# Binding a strand edge on a Companilactobacillus DUF3642 protein

An exposed strand edge offers backbone hydrogen bonds, but water already satisfies those, so a binder also has to fit the side chains around it. On the DUF3642 domain-containing protein from Companilactobacillus, that means covering aromatic and aliphatic surface while accommodating nearby charges of both signs.

Target sequence: MKIAVQLDSDRNILFVNDTSEDGAKSQVKLFSDKGWTLVESDPAFSIDQKYLWTVRESDGKLVHIATNLTPDEESQKSNTELTNLVIDQETDIEQIKQSITELTNNQLKNNTSEISDKQEETK

The starting minibinder, 70 residues long: SPVLVLESEEDGMTAVLSYYEEGDKVEMQIKDKRGANRAYLLTPEELRNYDGPLKPAARAFYDMVEEYRQ

All the structures and outcomes here are computed predictions, and none has been checked by experiment.

In the starting model, binder N37 and A39 pair with the backbone of target V16. The binder's third strand lays Q29 and K31 against target F15, while its Y20 and L41 cover target F31 on a helix. Binder R34 and R38 form salt bridges with target D48 and D18, respectively.

## The binder's loop and the target's phenylalanines

Step 1 is K33P, which is predicted to make the binder bind better. Neither lysine nor proline at this loop position keeps a steady contact with the target, so contacts don't explain the gain. Proline restricts the backbone and may help hold the loop in shape. K33P is carried forward in the running best.

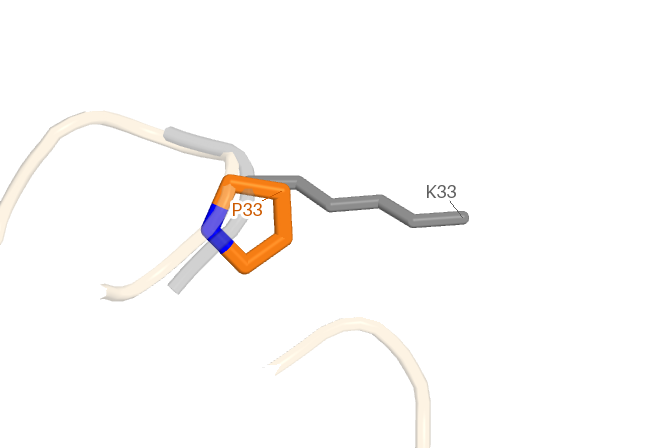
K33P, with no target residue near enough to draw; close-ups show the old side chain in gray, the new one in orange and target residues in blue. These views use one predicted model apiece and draw its polar contacts as dashes; a bond that most other predictions lack is treated as absent in the text.

Step 2 is Y20P, and its modelled affinity is far lower than that of the running best. Position 20, in the binder's second strand, still touches target F31, and binder L41 even gains a contact with target Q27. Proline lacks both an aromatic face and a backbone NH, so it probably covers F31 poorly and disturbs the sheet. Y20 stays.

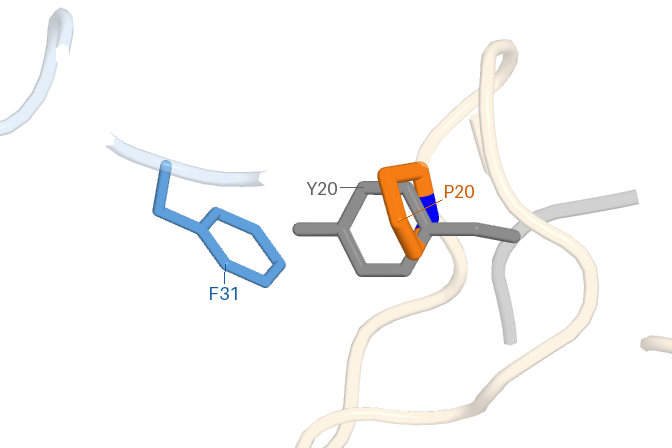
Y20P beside target F31.

Step 3 tries Q29I, and predicted affinity is greatly diminished. Glutamine in the third strand rests against target F15, whereas the variant cannot be placed reliably on the target. A hydrophobic residue seems a natural partner for phenylalanine, but isoleucine branches right beside the backbone, and that shape may fit badly here.

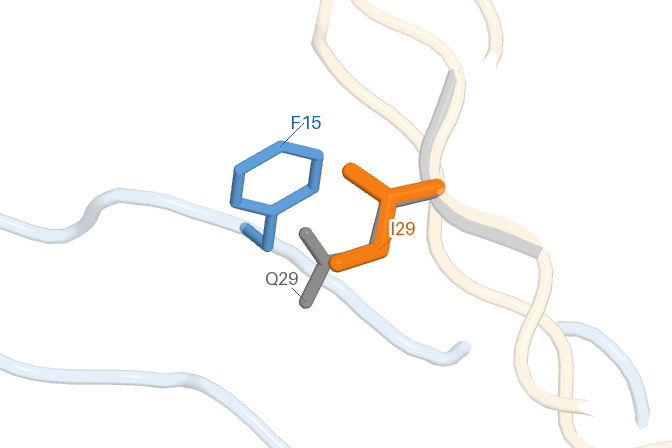
Q29I overlaid on the earlier design's pose, with target F15.

## The paired strand and its neighbours

With R34Q, A36F, R38Q and Y40P in step 4, the binder is expected to rank far below the running best. Beforehand, binder R34 only grazes target D48, A36 sits against target I47 and D48, R38 bridges to target D18, and Y40 lies on target T19. No dependable bound arrangement emerges afterwards. Lost charge, added bulk and a proline in the pairing strand are all plausible causes that this step cannot separate.

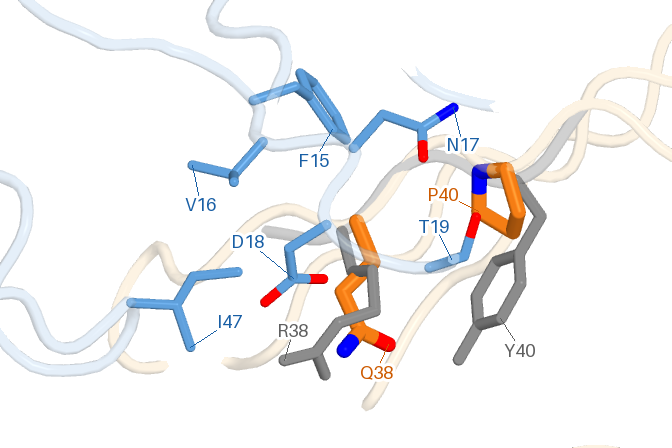
R38Q and Y40P on the earlier pose, near target V16, D18, T19 and I47.

Step 5, Q29H, is a large loss for predicted binding. Histidine still lies against target F15, as glutamine does, so the contacts alone give no explanation. Perhaps a rigid, polar ring adapts to this spot less well than a flexible chain. The running best keeps Q29.

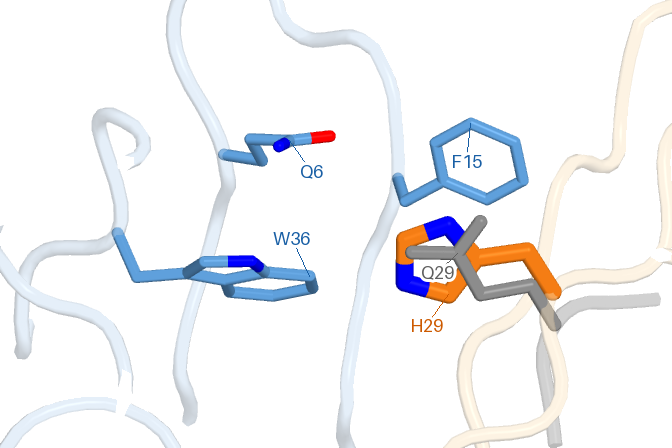
Q29H with target Q6, F15 and W36.

Step 6 combines R34E, A36M, A39K and Y40R; think of it as a severe downgrade to modelled binding. Binder A39 had paired with target V16 and nestled against target W36, but the variant has no trustworthy placement. Lysine there might force a long, charged chain against the tryptophan, while binder E34 could repel target D48. The substitutions facing target I47 and T19 may contribute too.

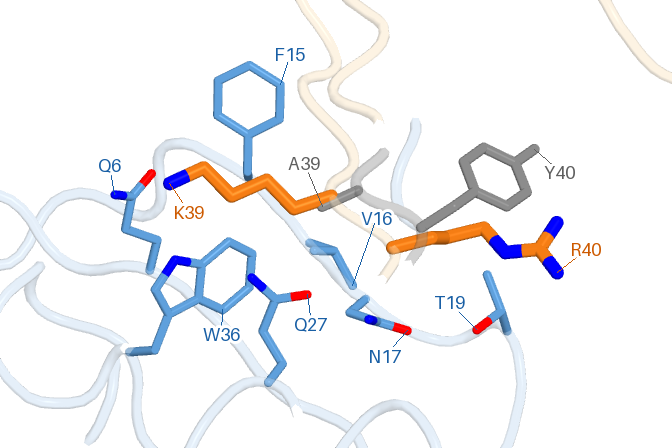
A39K and Y40R superimposed on the earlier pose, with target V16, N17, T19 and W36.

Step 7 brings I30V, K31R, R38P and L41M, which together make the binder bind far worse in the prediction. In the running best, binder K31 leans on target F15, I30 just brushes it, and L41 meets target S26 and F31. The new contacts are uncertain because the variant does not dock convincingly. R38P is a reasonable suspect, since it removes the partner of target D18 and puts proline in a strand, but it is not tested alone.

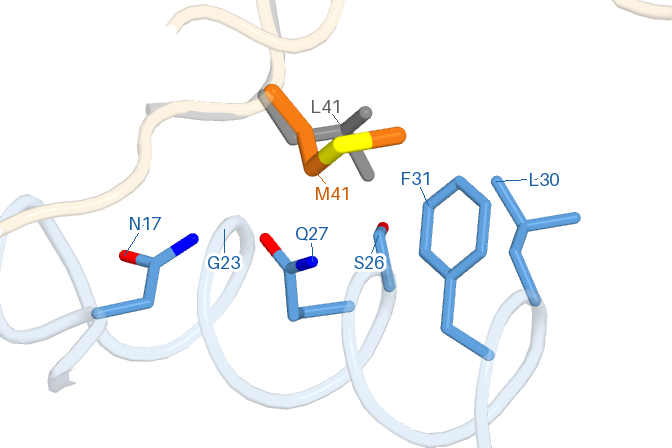
L41M on the earlier pose, among target S26, Q27, L30 and F31.

Step 8 makes the single substitution R38W, and computed affinity comes out much lower. Arginine does two jobs here: its charged tip pairs with target D18, and its side chain also lies along target I47. Tryptophan offers hydrophobic surface without the charge, and it leaves the complex poorly defined. The likely lesson is that bulk cannot replace the salt bridge, although the ring may also simply be too wide.

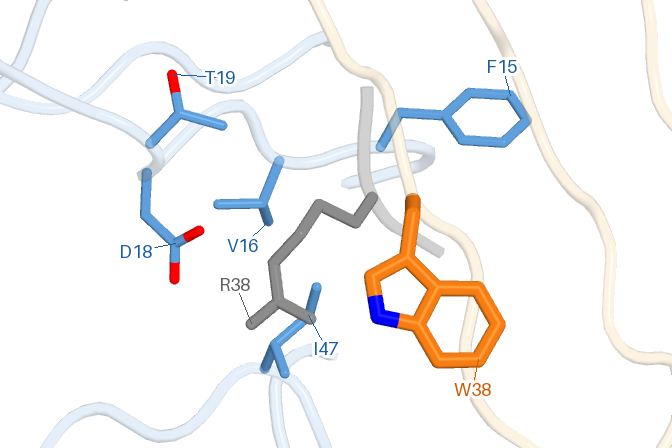
R38W with target F15, V16, D18, T19 and I47.

## The helical contacts flanking the strand

Step 9 is Y20W, and predicted affinity is roughly retained. Tryptophan covers target F31, as tyrosine does. Taken with the proline result, this suggests that the position accepts a strand-compatible aromatic residue but gains nothing from a larger ring. The running best keeps its tyrosine.

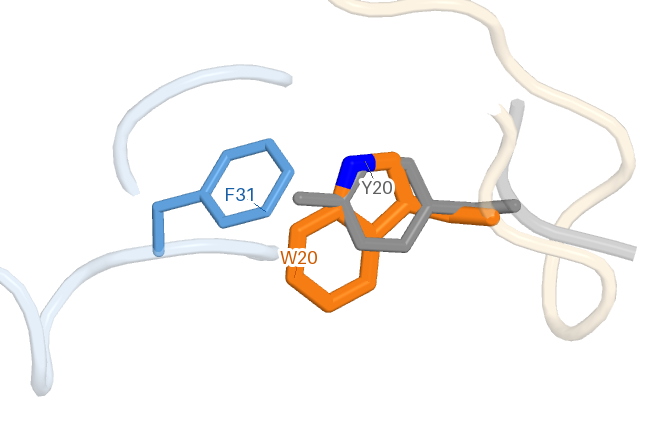
Y20W beside target F31.

With N37D in step 10, the binder likely ranks above the running best in predicted binding. Asparagine in this loop position donates a hydrogen bond to the backbone of target L14. Aspartate gives that up and forms a salt bridge with target K50, while keeping the backbone pairing with target V16 and the packing against target F15 and K50.

The two side chains are nearly the same shape, so the gain plausibly comes from putting a negative charge beside a lysine that is already within reach. N37D joins K33P in the running best.

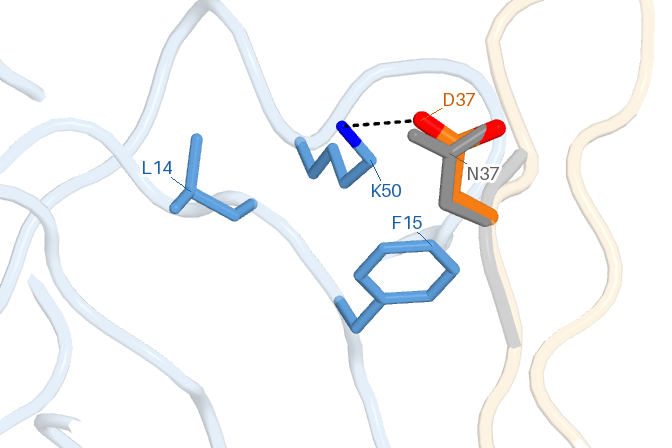
N37D with target L14, F15 and K50.

## The sheet face over target F15 and D18

Step 11, combining K25M, K31V, A36V and A39L, is a heavy loss for modelled binding. Binder K25 had only skimmed target L30, with K31 on target F15 and A36 on target I47 and D48. Binder A39 had made backbone hydrogen bonds to target V16 and N17 while touching target W36. The variant has no reliable binding mode. Enlarging the alanines could push the paired backbones apart, though none of the four substitutions is isolated.

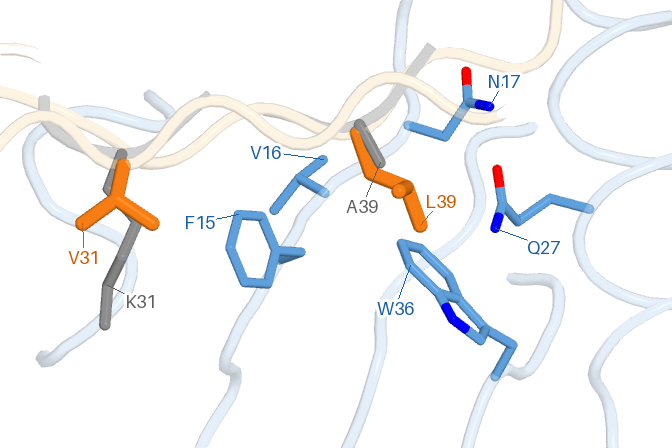
A39L and K31V overlaid on the earlier pose, with target F15, V16, N17 and W36.

Step 12 is R38Q alone, best thought of as a major downgrade to predicted binding. Arginine had bridged to target D18 and rested on target T19 and I47; with glutamine, the binder's position becomes uncertain. Glutamine is slim and flexible, so crowding is an unlikely cause. What it shares with tryptophan is the absence of positive charge, which strengthens the inference that the salt bridge matters.

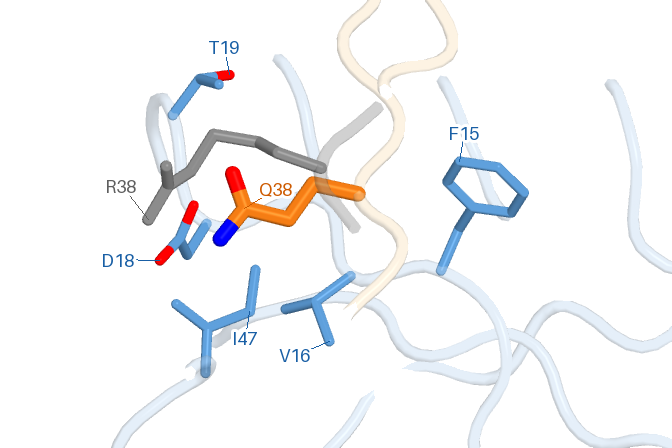
R38Q on the earlier pose, near target D18, T19 and I47.

Step 13, Q29L, is predicted to leave binding about the same. Leucine keeps the contact with target F15. Elsewhere, binder A39 trades its hydrogen bond to target N17 for a packing contact, and binder R38 loses touch with target T19. Like glutamine, leucine has neither a ring nor a branch beside the backbone, which may be why it is tolerated where histidine and isoleucine are not. The running best is unchanged.

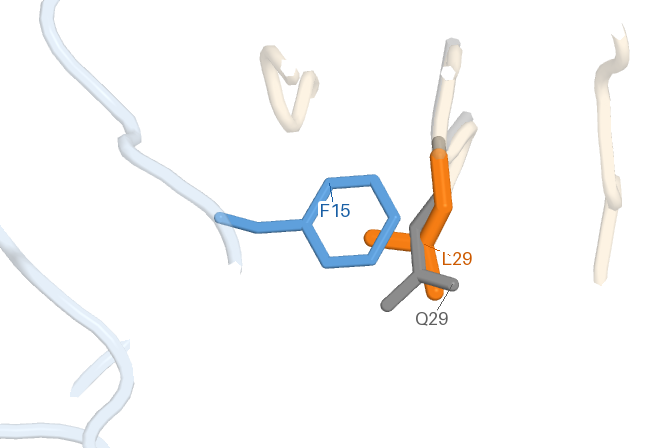
Q29L beside target F15.

Step 14 combines K31R, A36Y, R38H and Y40W, and the variant's expected affinity is far lower. The original residues span target F15, I47, D48, D18 and T19, but their replacements yield no credible complex to inspect. Histidine is shorter than arginine and mostly neutral, so the result agrees with the other substitutions at binder position 38. The three larger side chains could also be responsible.

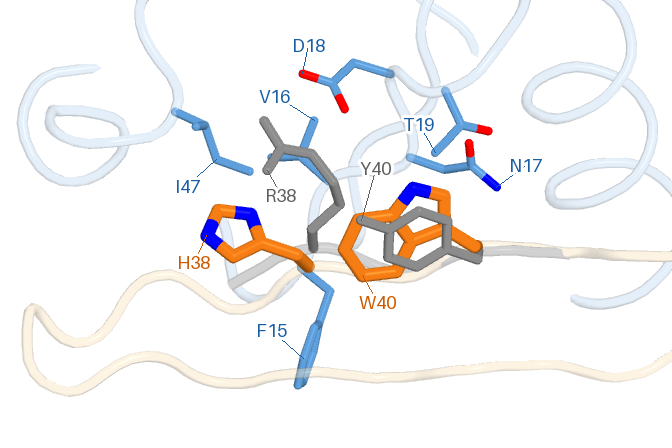
R38H and Y40W superimposed on the earlier pose, with target N17, D18, T19 and I47.

## The binder's N-terminus and third strand

Step 15 is S1G, with computed affinity essentially retained. Neither residue makes a lasting contact with the target, as is common at a chain end. Binder A39 loses its backbone hydrogen bond to target N17, which suggests that this bond contributes little. S1G is not carried forward.

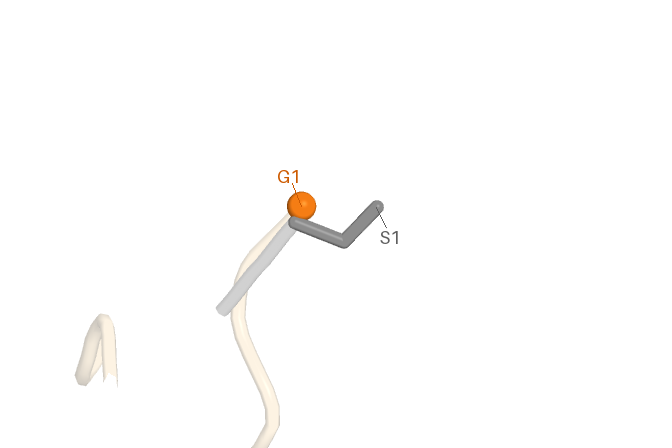
S1G, with no target residue close enough to be shown.

With G23A, E27N, Q29L and K31V in step 16, the design is predicted to rank above the running best as a binder. Binder A23 reaches target L30 from a loop where glycine had no steady contact. Binder N27 keeps the hydrogen bond to target Q27 and adds packing against target F31. Binder L29 and V31 both lie on target F15, and binder L41 shifts from target F31 to target L30.

A reasonable reading is that the target's exposed hydrophobic side chains are now better covered, with less charge beside them. Q29L alone was neutral, so the gain presumably needs at least one of the other substitutions. K31V also appeared in the unsuccessful step 11, a reminder that a poor combination does not condemn each member. All four are kept.

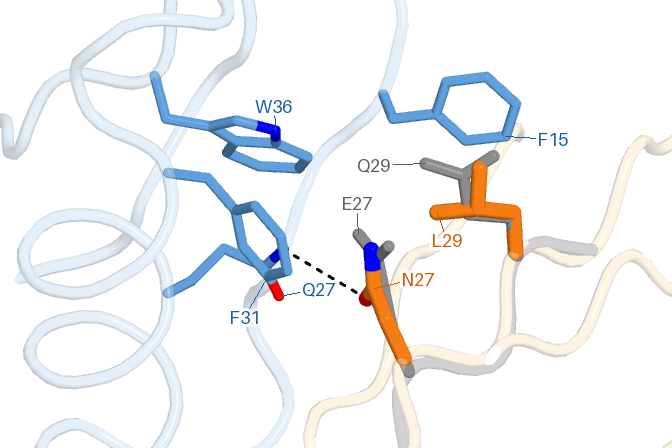
E27N and Q29L with target F15, Q27, F31 and W36.

## The whole interface

The overall best design carries G23A, E27N, Q29L, K31V, K33P and N37D. It is predicted to bind far better than the start, and its interface is modelled with confidence.

Final sequence: SPVLVLESEEDGMTAVLSYYEEADKVNMLIVDPRGADRAYLLTPEELRNYDGPLKPAARAFYDMVEEYRQ

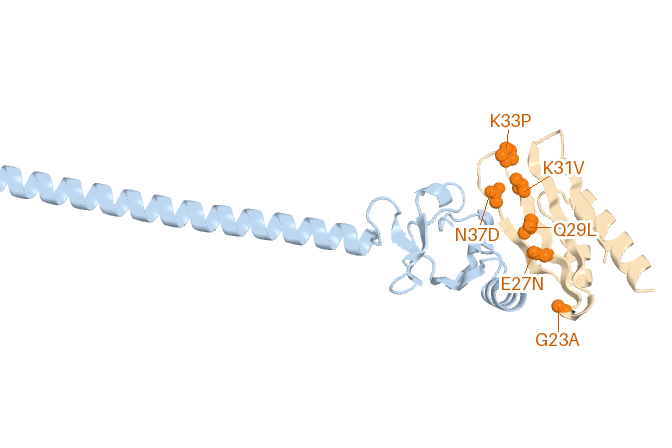
The final complex, with the target in pale blue, the binder in pale orange and side chains that differ from the start as orange spheres.

The predictions favor a binder that pairs its backbone with target V16 through positions 37 and 39 and matches the charges on either side: aspartate at 37 for target K50, and arginine at 38 for target D18. Around that core, they favor an aromatic residue at 20 against target F31, along with proline in the loop at 33. As a group, leucine at 29 and valine at 31 suit target F15, while alanine at 23 and asparagine at 27 suit the target helix.

They argue against neutral replacements for binder R38, proline in the strands, and isoleucine or histidine at 29. Keeping binder A36 and A39 small, Y40 on target T19 and L41 on the helix also looks prudent, although those positions were only changed in combination.